Tuning a minibinder against a polyphosphate polymerase domain

A tyrosine on one of the target's strands sits in the thick of this binding site, touched by both strands of the binder and by its first helix. The target is a polyphosphate polymerase domain-containing protein from Bacillota, and the binder is a 66-residue minibinder. All complexes here are computer models, and every binding outcome is predicted from them rather than measured.

Target sequence: MSKNKNIFQRKEKKYRLSLDQFEDLFKELLFYMEQDKCGMQTISSLYYDTDDFQLIQKSIEKPIYREKFRIRSYGIPTATDMIFLELKKKFEGVVYKRRVSLSLVEATTYLSSTNIPLENNQIMQEIDWFYSRHQLTPKVLIAYDRIALFGKEDLDFRIPLISKCVGELQT

Starting binder: MFRRNHFVELDTSSPDADEFDRIISRYATVIDPDGNVDLDDYAIQAALTGSEEKVVVDPNDSWDDD

A model of the two together, with the target as the first chain:
């Protein structure tokens, strides 16, 4: 039996909207759904890749198996704030996310030094092997605002809305 | 870089999926009918476009202004 509580196995449809379409849809969805108590949350993801971007170039080809590595934070973290190191795997269309949580300073120390693991668990070992197998440095910062709606009559039904997504190359 | 694009994700295994797919589809374009497009791939690729040296400029400003 797997202990991988950080694995997510979902199939999702994804839709693109203009600002006007987003505002109109949001108004209609509020007849059926409520916004999460936390409201809107800024999500920041720093993607690591090789100098010639091998991970993203392979991922775009839509292979049977692909992996990406990122630091994900919610809001703007300080050095002591907890963040996630995430290894995102996709196999035959199904996404498997492997993540560990640690402070920002611990994460940056780990990634910038001799790569001595901070914890001895299966997910951290997978991250360590992936990171050490590739010549990874931070390459792209992606940030967006996320609004989570949940169903008024089905609290387990949720629709994430993604707003103002921007990317910045890290040099 | 996404130029103020907005996205919605719908879990197709939900019992409410067909109803909400119909609602969302009145406003929006499906970009991932088979569930195989990753929004992070799309965002990363947008951040990389317009640079011949793999240095990303704003995709909407990638005309030859260099």
């Amino acid at each position: 039996m797997s202990k991988n509580k950080n694995i997510f196995q979902r199939k999702e449809k994804k839709y693109r909207l203009s600002l006007d379409q987003f505002e109109d849809l949001f108004k209609e969805l509020l007849f059926y759904m409520e916004q999460d108590k936390c409201g809107m949350q800024t999500i920041s993801s720093l993607y690591y890749d090789t100098d010639d971007f091998q991970l993203i170039q392979k991922s775009i080809e839509k292979p049977i198996y692909r992996e990406k590595f990122r630091i994900r934070s919610y809001g703007i973290p300080t050095a002591t704030d907890m963040i996630f190191l995430e290894l995102k795997k996709k196999f035959e269309g199904v996404v498997y996310k492997r993540r560990v949580s640690l402070s920002l300073v611990e994460a940056t120390t780990y990634l910038s030094s001799t790569n001595i693991p901070l914890e001895n668990n299966q997910i951290m070992q997978e991250i360590d092997w992936f990171y050490s197998r590739h010549q990874l440095t931070p390459k792209v910062l992606i940030a967006y605002d996320r609004i989570a709606l949940f169903g008024k009559e089905d609290l387990d039904f949720r629709i994430p809305l993604i707003s103002k997504c921007v990317g910045e190359l890290q040099t | 870089m996404f130029r103020r694009n907005h996205f919605v994700e719908l879990d197709t295994s939900s019992p409410d999926a067909d109803e909400f797919d119909r609602i969302i589809s009145r406003y929006a374009t499906v970009i991932d009918p088979d569930g195989n497009v990753d929004l992070d791939d799309y965002a990363i690729q947008a951040a990389l476009t317009g640079s011949e040296e793999k240095v990303v400029v704003d995709p909407n400003d990638s005309w030859d202004d260099d």

Each round makes replacements in the best binder so far, called the baseline, and compares the result with it.

Round 1 makes p.Asp32Ser in the binder's second strand, where the aspartate forms a salt bridge with target Lys14. The replacement is predicted to boost binding greatly and enters the baseline. Ser32 still touches Lys14 and now pairs with its backbone, while binder Gly35 gains a backbone hydrogen bond to target Glu12. The smaller side chain may let the strands close up, repaying the lost charge pair.

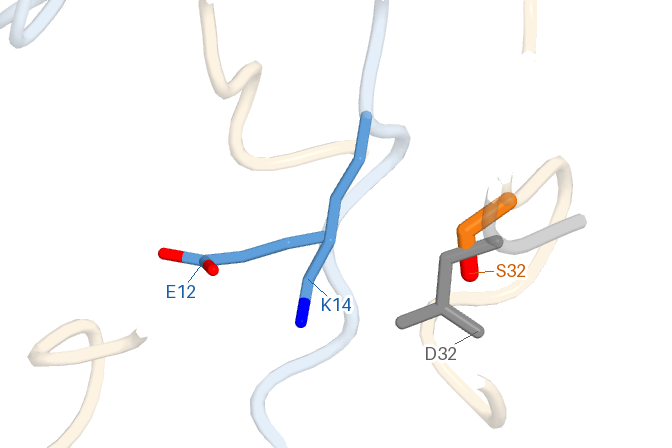
The p.Asp32Ser site with target Glu12 and Lys14, showing the old side chain in gray, the new one in orange and target residues in blue. Dashes in these pictures mark polar contacts in a single prediction; only those that persist from model to model count as bonds in the text.

Round 2 tries p.Asp21Tyr in the first helix. Asp21 makes a salt bridge to target Lys13 and a hydrogen bond to target Tyr15. The variant is expected to be a much weaker binder. Tyr21 merely rests against Lys13, the binder shifts, and its Thr12 loses backbone pairing with target Lys11. A compact carboxylate probably anchors this region in a way the bulky ring cannot.

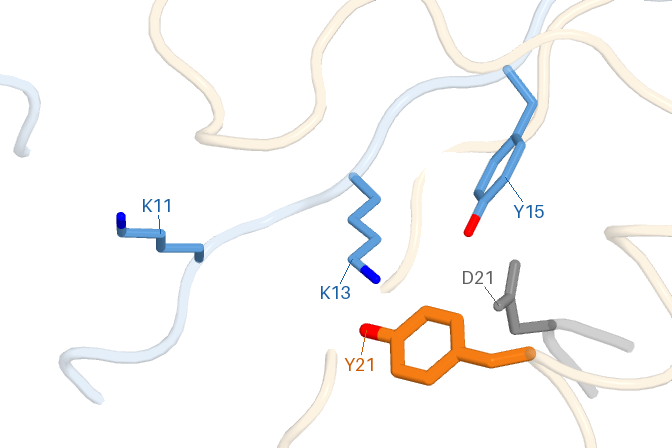
The p.Asp21Tyr site with target Lys11, Lys13 and Tyr15.

Round 3 introduces p.Asn5Phe in the first strand, where the asparagine only grazes target Arg16, Leu17 and the stretch from Ile162 to Cys165. This is predicted to be beneficial, and Phe5 is carried forward. Its backbone hydrogen bonds to those of target Lys164 and Cys165. Phenylalanine favors strand geometry more than asparagine does, which may help extend the pairing.

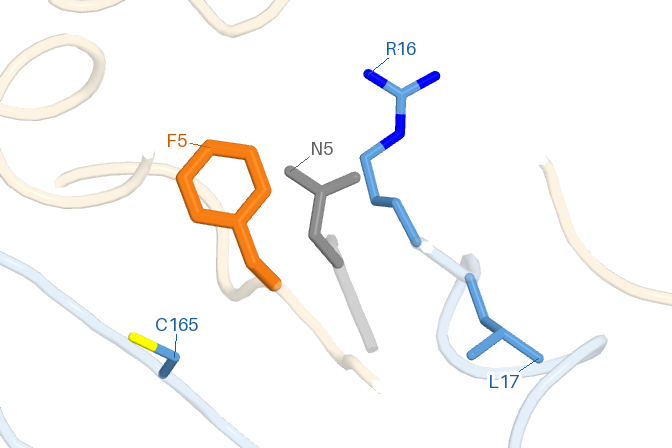
The p.Asn5Phe site with target Arg16, Leu17 and Cys165.

Next door, round 4 makes p.His6Pro. The histidine pairs with the backbone of target Leu17, hydrogen bonds to that of Lys164, and touches Ser18, Leu19, Phe22 and Ser163. The variant is predicted to bind more weakly. Pro6 keeps the Leu17 bond but leaves Ser163 and Lys164, and binder Phe5 loses its new backbone bonds. Proline's constrained ring likely distorts this end of the strand.

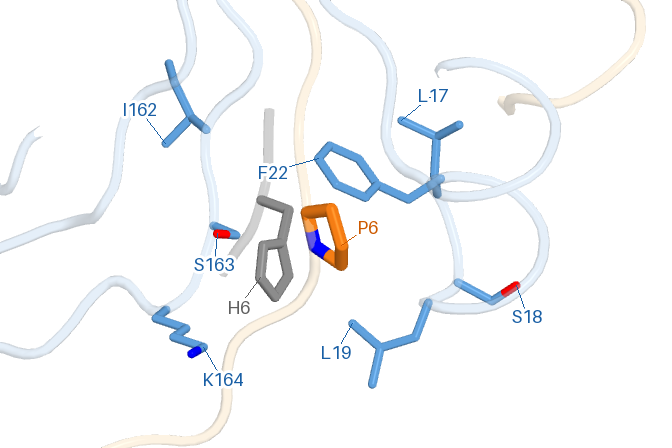
The p.His6Pro site with target Leu17, Leu19, Phe22 and Lys164.

Round 5 combines p.Arg4Tyr and p.Tyr42Asn. Loop residue Arg4 lies against target Lys164 and Val166, while Tyr42, in the second helix, touches and hydrogen bonds to target Arg16. Together they are predicted to diminish binding. Tyr4 only skims target Cys165 and Val166, and Asn42 finds no lasting partner. Either loss of contact could be responsible.

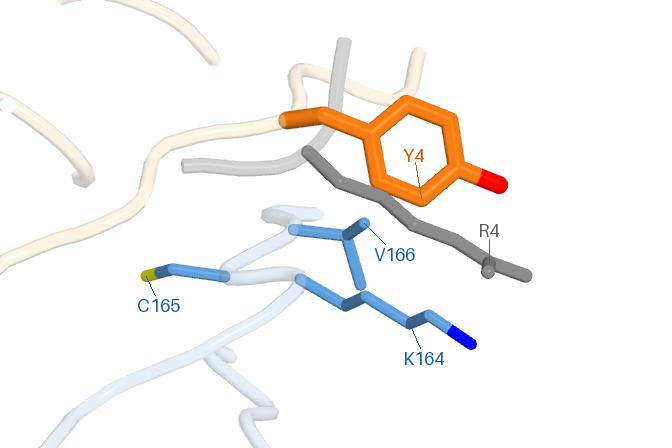
The p.Arg4Tyr site with target Lys164, Cys165 and Val166.

Round 6 pairs p.Asp16Ile with p.Asp34Lys. Asp16, in the first helix, touches target Phe157 close to the similarly charged Asp154, and loop residue Asp34 brushes target Glu12. The pair is predicted to be neutral, so the baseline stands. Ile16 still meets Phe157, and Lys34 hardly reaches target Lys11 or Glu12. Any relief of repulsion may be offset elsewhere, as binder Asn36 and Asp38 lose bonds to target Arg66.

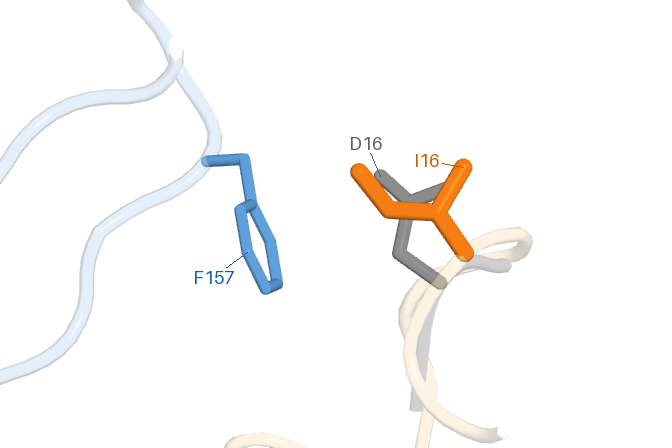
The p.Asp16Ile site with target Phe157.

In round 7, p.Phe2Tyr alters an N-terminal loop residue that rests on target Gly167. Predicted binding is about the same, and the replacement is set aside. Tyr2 has no persistent contact, suggesting that the ring's contact with Gly167 contributes little.

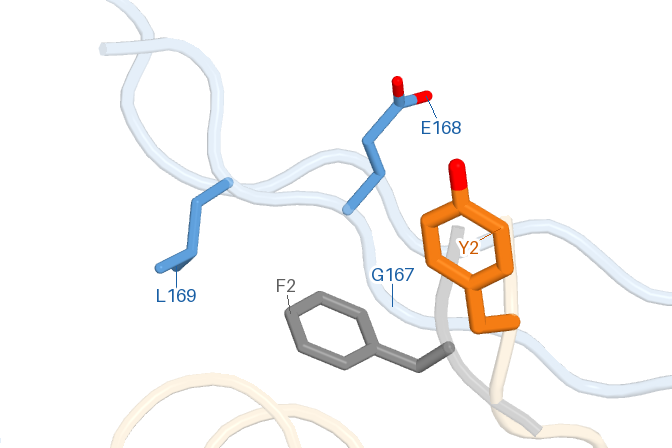
The p.Phe2Tyr site with target Gly167, Glu168 and Leu169.

Round 8 replaces the same phenylalanine beside target Gly167 through p.Phe2Met. The variant is expected to be neither a stronger nor a weaker binder, and Phe2 stays. Methionine settles against target Val166 and Glu168 instead, so this loop seems to have several comparable arrangements.

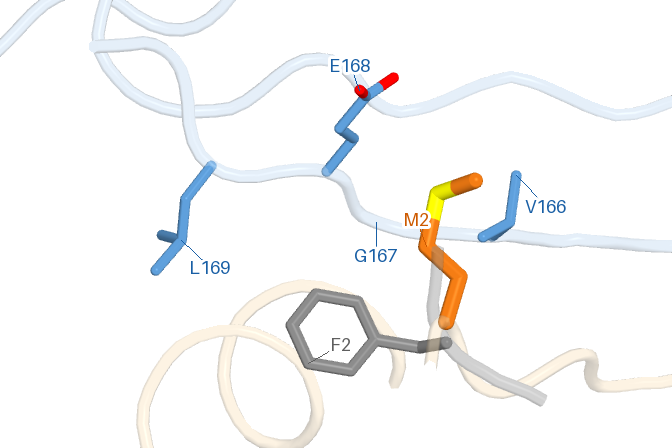
The p.Phe2Met site with target Val166, Gly167, Glu168 and Leu169.

Round 9 makes p.Glu19Leu in the first helix, where the glutamate just reaches target Tyr32. The effect is predicted to be neutral, leaving the baseline unchanged. Leu19 makes no consistent contact, so its hydrophobic surface presumably has nothing to bury itself against.

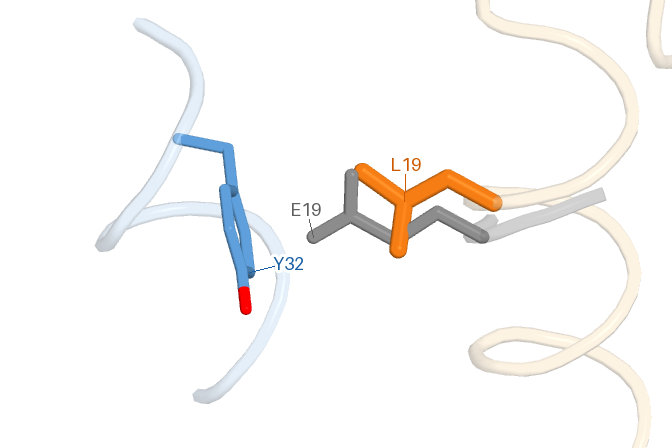
The p.Glu19Leu site with target Tyr32.

Round 10 changes both helices with p.Tyr27Trp and p.Ala43Pro. Tyr27 lies along target Asp24, Leu25 and Glu28, hydrogen bonding to Glu28 and, through its backbone, to Gln21. Ala43 touches target Ile142. The variant is predicted to bind more tightly, and both replacements join the baseline. Trp27 preserves the hydrogen bonds, while Pro43 reaches target Cys165 and Val166 as well as Ile142. The broader indole may cover the target helix better, or proline, often tolerated near a helix's start, may fill spare room. Their contributions cannot be separated.

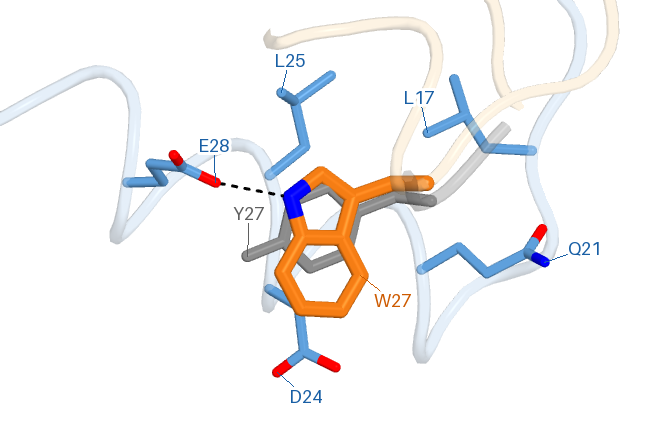
The p.Tyr27Trp site with target Gln21, Asp24, Leu25 and Glu28.

Round 11 tests p.Ala47Tyr in the second helix, where the alanine sits against target Gly167 and Glu168. It is predicted to be strongly deleterious. Tyr47 adds a hydrogen bond to the Gly167 backbone and reaches target Leu169, but binder Phe2 loses contact with target Val166 and Glu168. Crowding is a plausible cause, though the contacts alone do not explain so large a drop.

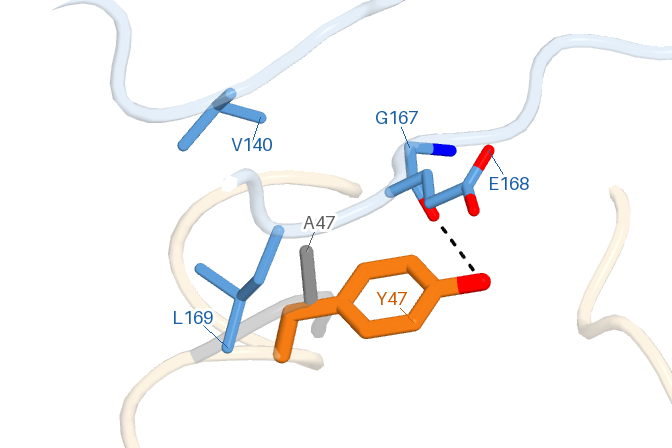
The p.Ala47Tyr site with target Val140, Gly167, Glu168 and Leu169.

Round 12 applies p.Asp61Asn to the C-terminal loop, where the aspartate has no regular partner on the target. No appreciable change in binding is predicted, and Asp61 remains. Asn61 is equally detached, so charge here probably matters little.

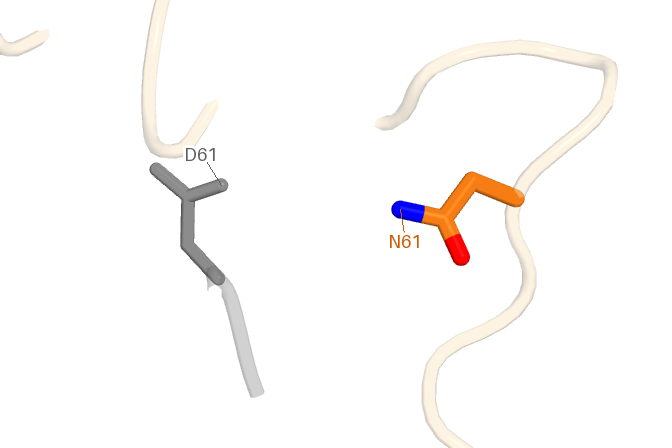
The p.Asp61Asn site, with the old binder laid onto the new pose and no target residue near enough to draw.

Round 13 joins p.Gln45Asp with p.Asp61Ala. Gln45, in the second helix, touches target Ile60, while Asp61 lies off the interface. The combination is predicted to be neutral and is not kept. Asp45 still meets Ile60 and Ala61 stays free, suggesting that neither original side chain is essential.

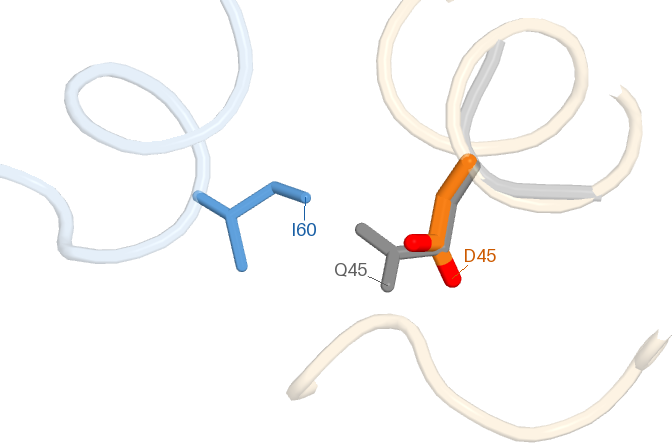
The p.Gln45Asp site with target Ile60.

Round 14 makes p.Phe5His and p.Pro43Tyr. Phe5 leans on target Arg16 and pairs with the backbone of Lys164 and Cys165, while Pro43 nestles among target Ile142, Cys165 and Val166. These replacements are predicted to diminish binding sharply. His5 retains the backbone bonds but leaves Arg16, and Tyr43 exchanges Val166 for target Tyr144. Poorer packing at position 5, excess bulk at position 43, or both may be to blame.

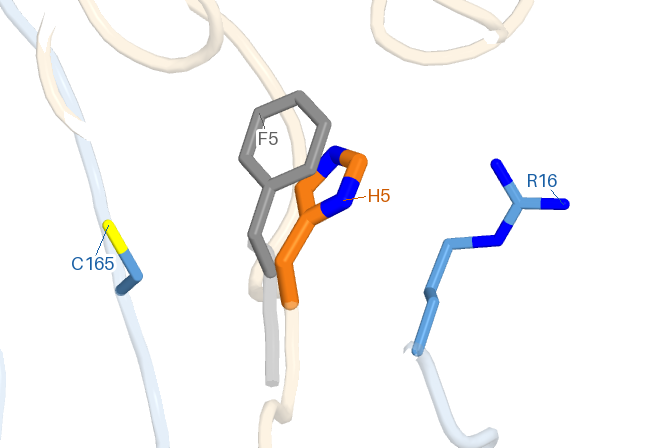
The p.Phe5His site with target Arg16 and Cys165.

In round 15, p.Asp41Tyr replaces a second-helix residue that forms a salt bridge with target Lys68, hydrogen bonds to Ser59 and touches Ile56 and Ile60. The result is expected to be a far weaker binder. Tyr41 contacts target Tyr47, Ile56 and Lys68 without either polar bond, and binder Ser32 loses its pairing with target Lys14. As at position 21, ring packing appears a poor substitute for a well-placed carboxylate.

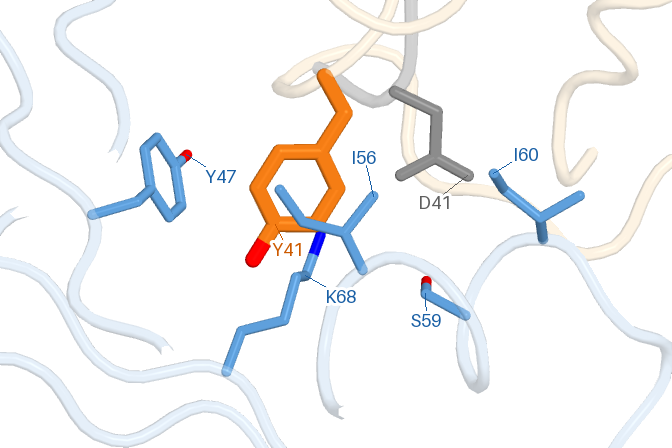
The p.Asp41Tyr site with target Tyr47, Ile56, Ser59, Ile60 and Lys68.

Round 16 puts p.Leu10Pro into the first strand. Leu10 pairs with the backbone of target Lys13 and tucks against Tyr15, Phe157 and Ile159. The variant is predicted to bind much more weakly. It cannot be placed reliably on the target, so its contacts are unknown. Proline lacks both an amide hydrogen and leucine's reach, and could disrupt pairing and packing at once.

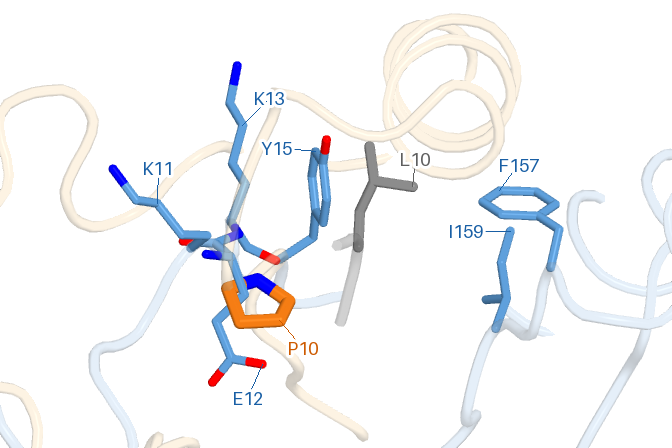
The p.Leu10Pro variant laid onto the earlier design's pose, with target Lys13, Tyr15, Phe157 and Ile159.

Round 17 examines p.Ile44Tyr in the second helix, where isoleucine meets target Tyr47, Ile56, Val140 and Ile142. The replacement is predicted to be neutral, and Ile44 is retained. Tyrosine keeps those neighbors, adds target Phe53 and hydrogen bonds to Asp49. There seems to be room for the ring, although the cost of burying polar groups may cancel the added contacts.

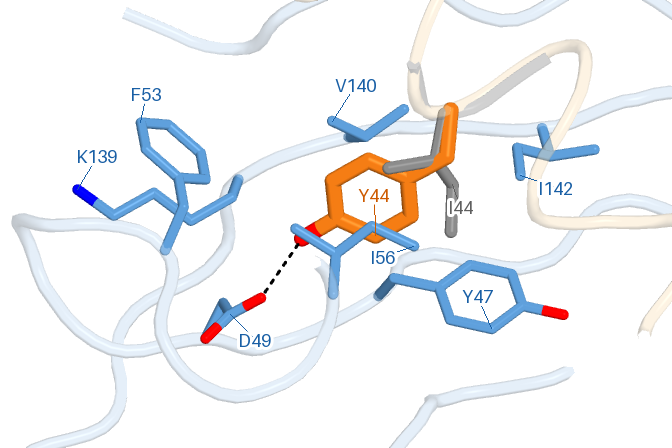
The p.Ile44Tyr site with target Tyr47, Asp49, Phe53, Ile56, Val140 and Ile142.

Round 18 makes p.Leu39Glu at the start of that helix, where leucine lies against target Lys14. This is predicted to be deleterious. Glu39 gains a salt bridge to Lys14, but binder Gly35 loses its hydrogen bond to that lysine, and binder Asp38 loses its bond to target Ser59. Another charge in this acidic stretch may disturb the existing network more than it adds.

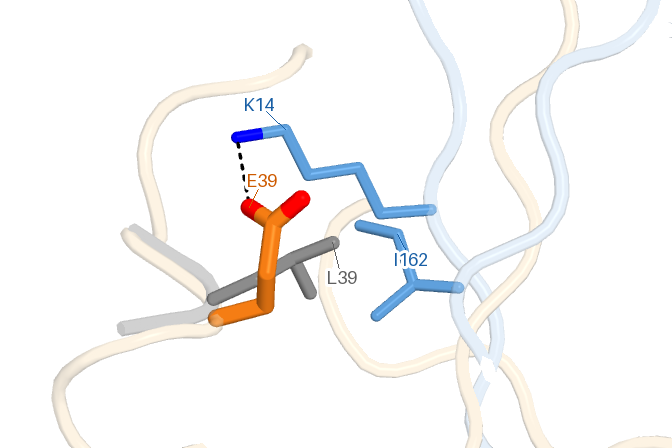
The p.Leu39Glu site with target Lys14 and Ile162.

Round 19 tries p.Phe7Leu in the first strand. Phe7 contacts target Arg16, Ile162 and Cys165 and pairs with the Ile162 backbone. The replacement is predicted to diminish binding greatly. Leu7 keeps the pairing and still touches Arg16 and Ile162, but falls short of Cys165. The broad, flat ring probably fills this space better, though the contact change is modest for such an effect.

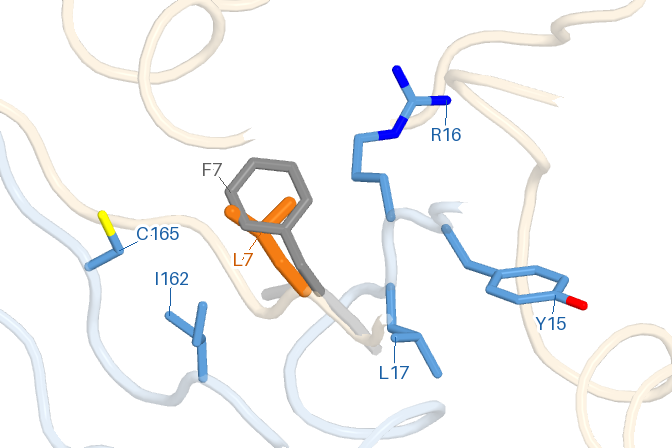
The p.Phe7Leu site with target Arg16, Ile162 and Cys165.

The best design overall is the baseline from round 10, carrying p.Asn5Phe, p.Tyr27Trp, p.Asp32Ser and p.Ala43Pro. It is expected to be a much stronger binder than the starting design, and its interface is modelled with confidence.

Final binder: MFRRFHFVELDTSSPDADEFDRIISRWATVISPDGNVDLDDYPIQAALTGSEEKVVVDPNDSWDDD

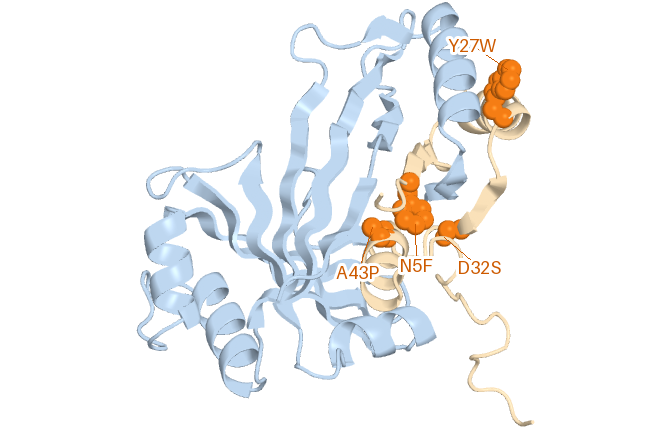
The final complex, with the target in pale blue, the binder in pale orange and side chains that differ from the start as orange spheres.

Against this target, the predictions favor extensive backbone pairing, carried by binder positions 5 to 10 and by the second strand. They prefer a strand-forming residue such as phenylalanine at 5, histidine over proline at 6, an aromatic ring at 7, leucine at 10 and a small serine at 32. The helices supply hydrophobic packing through Phe20, Ile24, Leu39 and Ile44, with Trp27 and Pro43 favored as a pair. Compact acids at binder positions 21 and 41 suit target Lys13 and Lys68, while binder Asp38 and Asp40 also engage the basic patch around Lys68.

The predictions argue against proline within the first strand, tyrosine in place of Asp21, Asp41 or Ala47, and an added acid at 39. Binder positions 2, 16, 19, 34, 44, 45 and 61 tolerate the replacements tried without predicted gain. A new contact is most promising when it leaves the surrounding backbone bonds and packing intact.